# Side-chain substitutions in a minibinder against a Nocardia MarR family protein

A surface made largely of small residues offers a binder little to enclose. The site considered here, on a MarR family protein from Nocardia, mixes alanines, a glycine, a proline and serines with a few larger aliphatic and charged side chains. A binder must cover its nonpolar parts while compensating the polar groups that lose contact with water.

Target sequence: MTITEARVMAAVKQHGPQSIAEVAANTGLSPRSVRGAVDELAYRGWLRRSGDHWDFTENGRAYINTPRGRNALDVPPLKAQAR

Starting minibinder, 92 residues: SNYSDDEIYQFILAAVENAGSDKEFNEIMKILRKSAADKLSAENIKKLQEILLGIKNGADVLPFAEFYVENPGAEDALPVLYKELEKARAAQ

Modelled complex:
Amino acid sequence: MTITEARVMAAVKQHGPQSIAEVAANTGLSPRSVRGAVDELAYRGWLRRSGDHWDFTENGRAYINTPRGRNALDVPPLKAQAR
Amino acid sequence: SNYSDDEIYQFILAAVENAGSDKEFNEIMKILRKSAADKLSAENIKKLQEILLGIKNGADVLPFAEFYVENPGAEDALPVLYKELEKARAAQ
């Protein structure tokens, strides 16, 4: 899992289901980077689309609640003065 | 050196947020209009300028992210804007 993917998953964990634009606004990632990460996480079966928002699958939610998943999502914010 | 979409996106936001005067902001907007002229309609360039002015004045960044998602020409315009801002800085 890349650091970009980890930032996307951490944003969904923190804020719940989000659109691409909302993840970009909350992380400082460009919408293109968010879309690429979301596509990869969806391919892995960890995220799924619901309307215009993205949320964890059952498998994705299980992963982020493991010790390994919690550690993988502990990444520095992209921007020092992020919200 | 090499730049990514994230670096371009963050640089433009930072440039707008850190413009210390209206003159600096207007110079960025002039470069934007030139950089985006063949990528975005005049209406969408004006909309983008209004969004960025809002961000300079402390508004939420969400409308900028939404504009980027909704307007494919934005993906093409922002790298050009970044390059022109870098060129303008280097020429000083």
């Amino acid at each position: 899992m890349t650091i970009t993917e980890a930032r996307v998953m951490a944003a969904v964990k923190q804020h719940g289901p989000q659109s691409i634009a909302e993840v970009a606004a909350n992380t400082g990632l460009s919408p293109r980077s968010v879309r690429g990460a979301v596509d990869e996480l969806a391919y892995r079966g960890w995220l799924r689309r619901s309307g215009d928002h993205w949320d964890f699958t059952e498998n994705g939610r299980a992963y982020i609640n493991t010790p390994r998943g919690r550690n993988a999502l502990d990444v520095p914010p992209l921007k020092a003065q992020a919200r | 050196s090499n730049y990514s979409d994230d670096e371009i996106y963050q640089f433009i936001l930072a440039a707008v947020e850190n413009a210390g005067s209206d003159k600096e902001f207007n110079e960025i907007m002039k470069i934007l209009r030139k950089s985006a002229a063949d990528k975005l309609s005049a209406e969408n360039i004006k909309k983008l300028q209004e969004i960025l002015l809002g961000i300079k004045n402390g508004a939420d960044v969400l409308p900028f992210a939404e504009f980027y998602v909704e307007n494919p020409g934005a993906e093409d315009a922002l790298p050009v804007l970044y390059k022109e801002l870098e060129k303008a800085r280097a020429a000083q």

All structures and binding outcomes described here are computational predictions, and none comes from an experiment. Each candidate is made from, and compared with, the best design so far, called the reference. Substitutions are always in the binder.

## Y68→L

Binder Y68, in helix 4, rests against target P31 and is replaced by leucine. The candidate comes out far behind the starting design in the prediction. No reliable bound arrangement emerges, so the contacts cannot show why the smaller side chain fares poorly in this sequence.

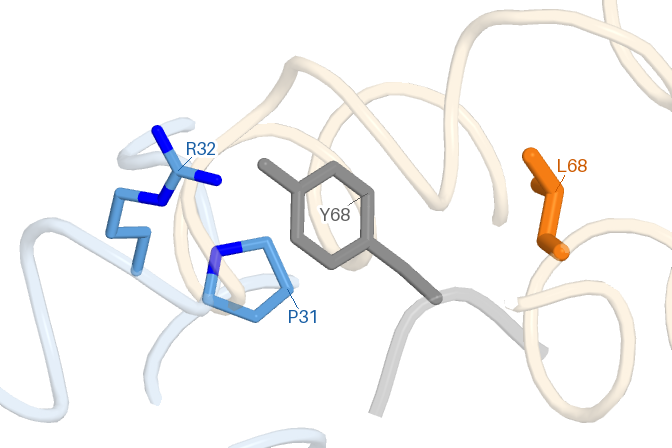
Y68→L laid onto the earlier design's pose, with the old side chain in gray, the new one in orange and target P31 and R32 in blue. The close-ups each come from a single predicted structure, whose polar contacts are dashed; the text follows the consensus of the predictions, so the two can differ.

## F11→L and K23→E

Neither F11 in binder helix 1 nor K23 in helix 2 has a steady contact with the target. With both substituted, the modelled interface improves, and this candidate becomes the reference.

The new residues also lack steady target contacts, but the interface shifts elsewhere. Binder E75 gains a hydrogen bond to the backbone of target R32, and binder D76 forms a salt bridge with that arginine. Binder D5 lets go of it, and binder Y9 loses contact with target G28. The benefit is presumably indirect and cannot be assigned to either substitution alone.

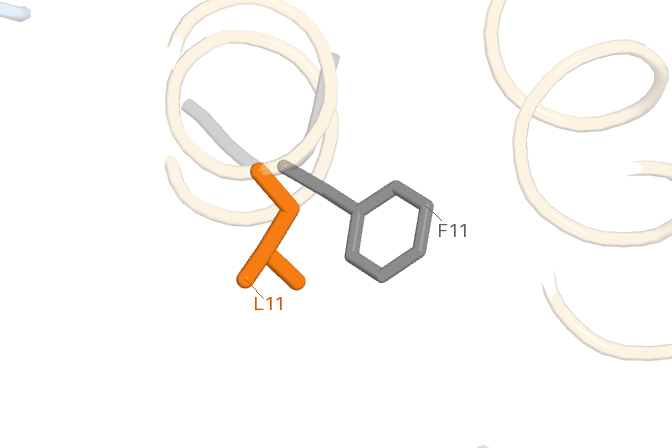
F11→L, with no target residue near enough to be drawn.

## D6→H

Binder D6, in helix 1, touches target L29 and L78 and hydrogen-bonds to target S30 and S33, as well as to the S30 backbone. Histidine here is predicted to be very harmful, and the candidate has no dependable placement on the target. A compact carboxylate can accept several hydrogen bonds at once, in a geometry that an imidazole ring probably cannot reproduce.

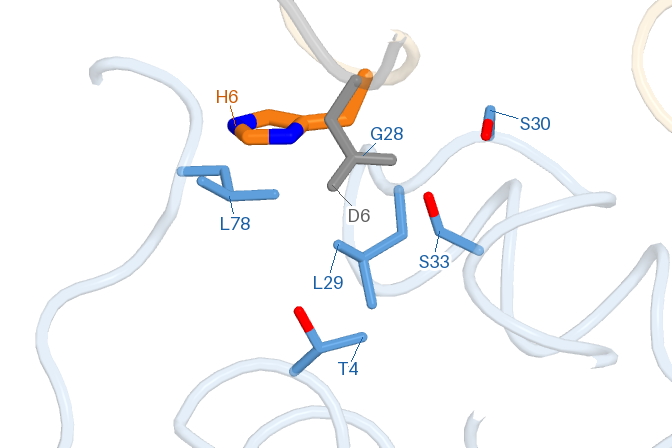
D6→H among target L29, S30, S33 and L78.

## D6→E

Glutamate keeps the charge of binder D6 and adds a methylene to the side chain that engages target S30 and S33. The modelled interface deteriorates sharply. E6 still touches target L29 and hydrogen-bonds to S33, but the bonds to S30 and the contact with L78 disappear. Charge alone appears insufficient, as the longer chain likely carries the carboxylate out of register with S30.

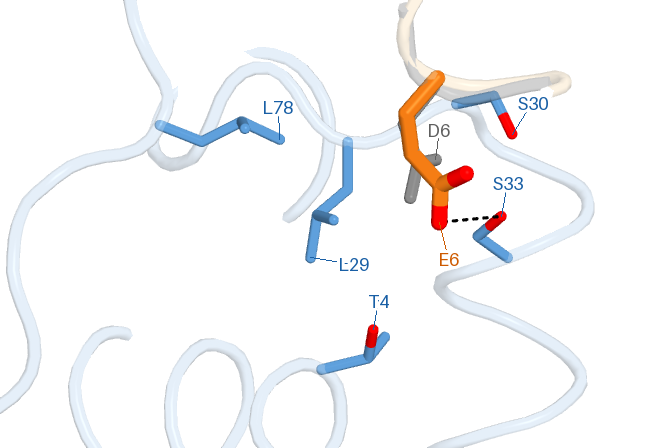
D6→E beside target T4, L29, S30, S33 and L78.

## D6→E and E17→D

This candidate lengthens binder D6, the partner of target S30 and S33, and shortens binder E17, a helix 1 residue that forms a salt bridge with target R83 in the reference. It falls far behind in the prediction and yields no trustworthy complex. D6→E alone could account for that, leaving the contribution of E17→D unclear.

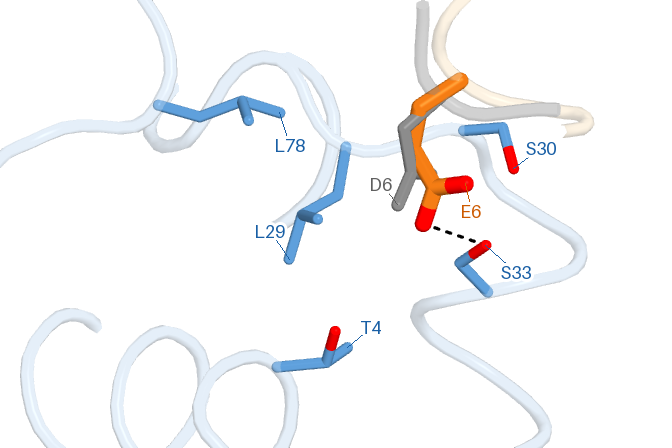
The D6→E substitution of this pair, with target L29, S30, S33 and L78.

## K39→Y

Binder K39 lies in a loop and has no steady target contact. Tyrosine in its place is predicted to be helpful, and the new reference carries K39→Y along with F11→L and K23→E.

Y39 makes no steady target contact either. At the interface, binder E75 gains a hydrogen bond to target S30 and gives up its salt bridge with target R32. The contacts do not explain how the loop substitution produces the gain.

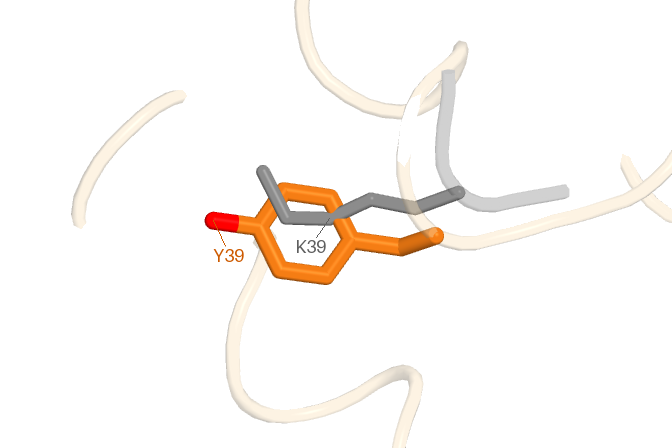
K39→Y, with no target residue close enough to appear.

## D6→F

Phenylalanine replaces binder D6, which in the current reference touches target L29 and hydrogen-bonds to S30 and S33. The prediction puts this candidate far behind, without a well-defined binding position. The ring is bulky and has no atom to take over the carboxylate's hydrogen bonds, which probably leaves the target serines without a partner.

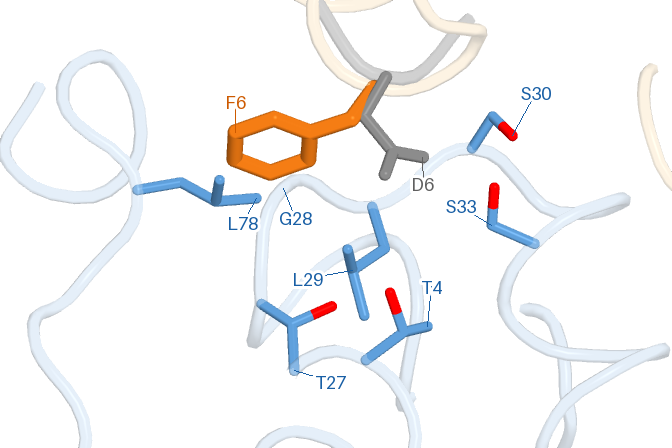
D6→F laid onto the earlier design's pose, near target L29, S30, S33 and L78.

## Y9→P

Binder Y9, in helix 1, lies across target L29, S30 and P31 and is changed to proline. A large deterioration of the modelled interface follows, and the binder can no longer be placed with confidence. Proline removes the broad aromatic surface and lacks the backbone NH that a helix uses, so both lost contact and helix distortion are plausible causes.

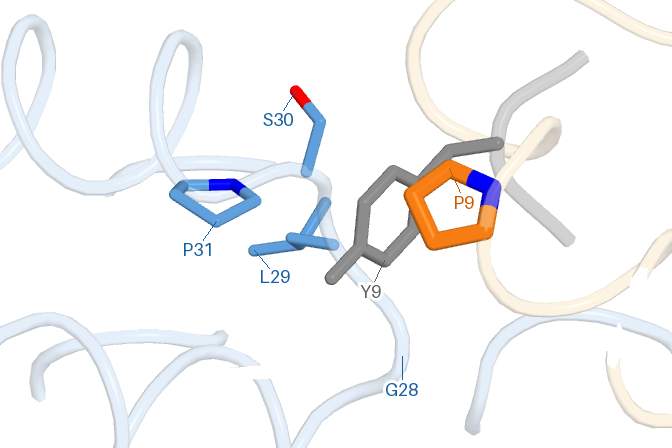
Y9→P next to target G28, L29, S30 and P31.

## Y9→F

Phenylalanine removes only the hydroxyl from binder Y9, whose side chain covers target L29, S30 and P31. This substitution is predicted to be strongly harmful.

F9 keeps those contacts and also reaches target A24 and G28. Elsewhere, binder D5 and E75 gain salt bridges with target R32, and binder V69 meets target P31. Hydrogen bonds are lost between the binder's P72 backbone and target R32, and between binder E75 and target S30. The hydroxyl may help set how the binder sits, although it has no identified hydrogen bond to the target. Added contacts evidently do not guarantee a better prediction.

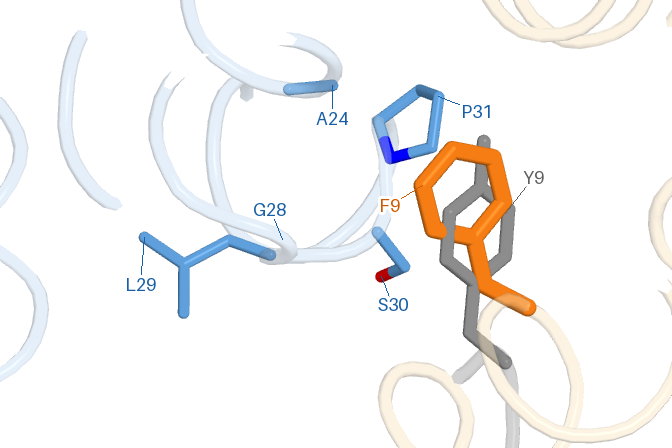
Y9→F with target A24, G28, L29, S30 and P31.

## Y68→F and P72→G

Binder Y68 touches target P31, while binder P72, in helix 5, hydrogen-bonds through its backbone to target R32. Substituting both leaves the candidate far behind in the prediction, with no credible docked structure. Glycine retains the backbone carbonyl but may loosen this part of the binder. That effect cannot be separated from the loss of the tyrosine hydroxyl.

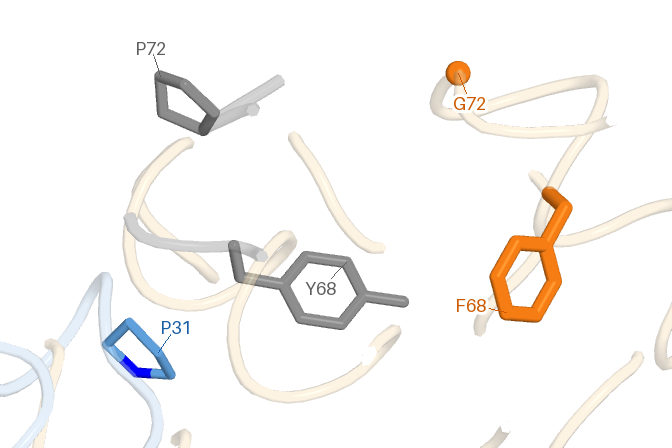
Y68→F and P72→G laid onto the earlier design's pose, with target P31.

## D76→Q

Binder D76, in helix 5, forms a salt bridge with target R32 and is replaced by neutral glutamine. The modelled interface deteriorates greatly.

Q76 has no steady target contact. Binder P72 and E75 also lose their hydrogen bonds to target R32, and E75 loses its bond to target S30. Binder D5 pairs with the arginine and binder V69 touches target P31, but these gains do not compensate. The charge at position 76 likely helps hold helix 5 against the target.

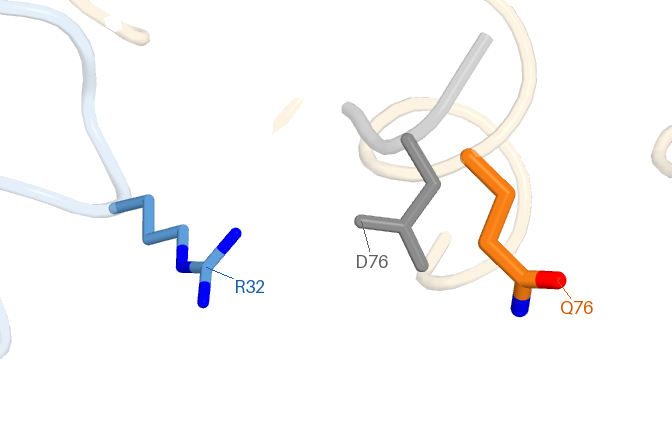
D76→Q beside target R32.

## E17→D

Binder E17 has no steady target contact in the current reference and is now shortened on its own. The candidate comes out behind in the prediction. D17 likewise has no steady partner, while binder E75 trades its hydrogen bond to target S30 for a salt bridge with target R32. Aspartate's lower helix propensity may weaken helix 1, but the contacts give no direct explanation.

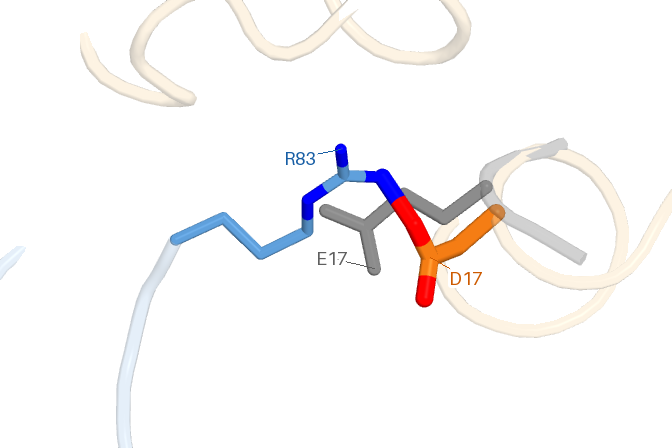
E17→D with target R83.

## A65→D

The methyl group of binder A65, in helix 4, meets target A21. Aspartate at this position is predicted to be very harmful, and no convincing complex is obtained. A larger, charged group at a close nonpolar contact would probably have to shed water without finding a partner in return.

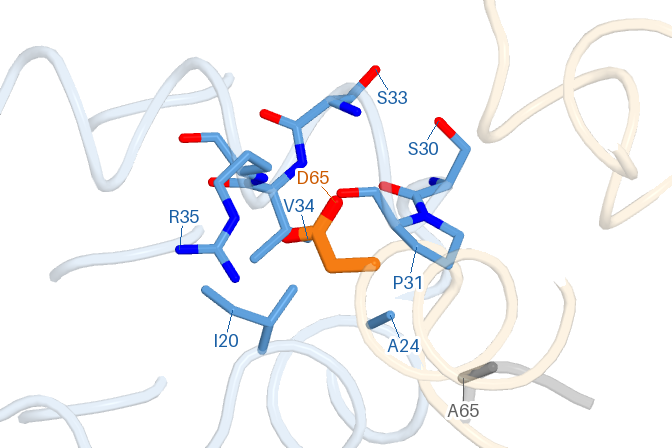
A65→D laid onto the earlier design's pose, near target I20, A24, P31 and R35.

## Y68→L with L11, E23 and Y39 present

Leucine again replaces binder Y68, which still rests against target P31, now in a reference carrying three substitutions. The candidate comes out ahead in the prediction and becomes the reference.

L68 preserves the contact with target P31. Binder V69 now touches that proline too, and binder Y9 regains target G28, although the hydrogen bond from the binder's P72 backbone to target R32 is lost. Leucine may let its neighbours settle more closely around the proline. Because the same substitution falls far behind in the starting design, its effect evidently depends on the rest of the binder, including residues with no steady target contact.

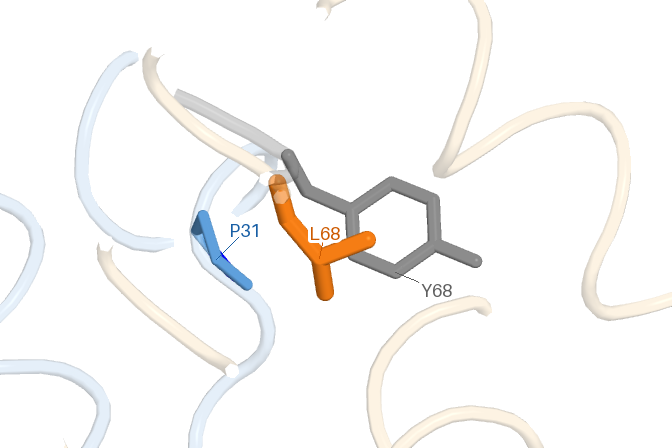
Y68→L against target P31.

## A65→I

Isoleucine adds branched, nonpolar bulk at binder A65, opposite target A21. The modelled interface deteriorates severely. I65 reaches target A21, A24 and A25, but binder L62 loses target E22 and A25, and binder E66 loses target A21. The larger residue seems to wedge helix 4 away from the target. Together with the aspartate result, this suggests that position 65 needs to stay small.

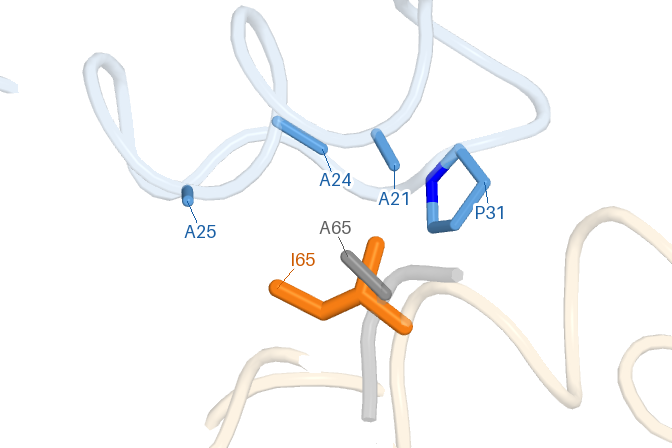
A65→I facing target A21, A24, A25 and P31.

## L62→N

Binder L62, in helix 4, covers target A21, E22 and A25 and is exchanged for asparagine. In the prediction, the candidate trails the reference by a wide margin. N62 only grazes target E22 and A25. Its polar amide is probably a poor replacement for leucine's hydrocarbon surface against the alanine methyl groups.

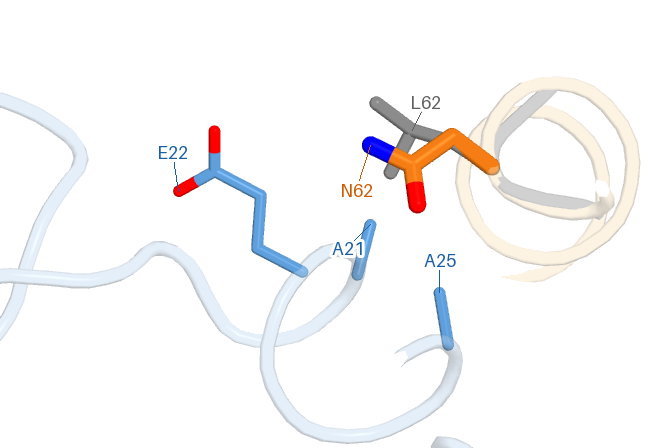
L62→N opposite target A21, E22 and A25.

## K30→A and L68→D

Binder K30, in helix 2, has no steady target contact, whereas binder L68 lies against target P31. Together the two substitutions are predicted to be highly harmful, leaving the bound position uncertain. A carboxylate beside the nonpolar proline ring is the likelier cause, although neither substitution is tested alone.

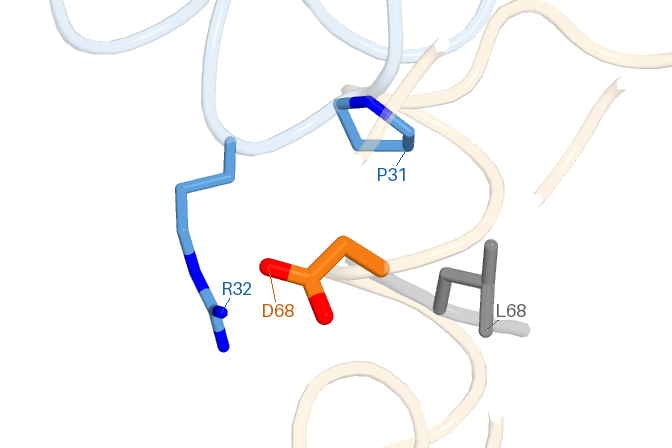
L68→D laid onto the earlier design's pose, with target P31 and R32.

## The design with F11→L, K23→E, K39→Y and Y68→L

The best design overall carries these four substitutions. It comes out far ahead of the starting design in the prediction, and its interface is modelled with confidence.

Final sequence: SNYSDDEIYQLILAAVENAGSDEEFNEIMKILRKSAADYLSAENIKKLQEILLGIKNGADVLPFAEFLVENPGAEDALPVLYKELEKARAAQ

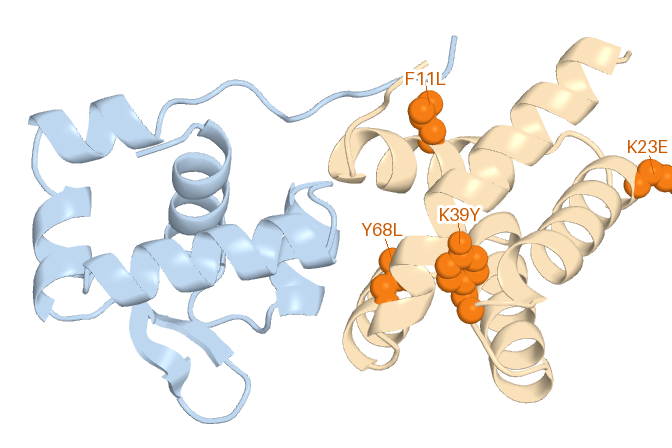
The whole final complex, with the target in pale blue, the binder in pale orange and the side chains that differ from the start as orange spheres.

## What the predictions favor against this target

On binder helix 1, the predictions favor aspartate at position 6, where a short carboxylate bonds to target S30 and S33, and tyrosine at position 9, spread over target G28 to P31. On helix 4, they favor nonpolar side chains of matched size: leucine at 62 over target A21, E22 and A25, alanine at 65 against target A21, and leucine at 68 against target P31. That last preference is seen only with L11, E23 and Y39 present in the binder.

On helix 5, they favor aspartate at 76 to pair with target R32, alongside binder E75, which bonds to target S30 and the R32 backbone. Binder Q10, E66 and V69 complete the modelled interface, although they, like E75, are not tested by substitution.

The predictions disfavor longer or aromatic residues at binder position 6, phenylalanine or proline at 9, aspartate at 17, a polar amide at 62, bulk or charge at 65, loss of the charge at 76 and, probably, an acid at 68.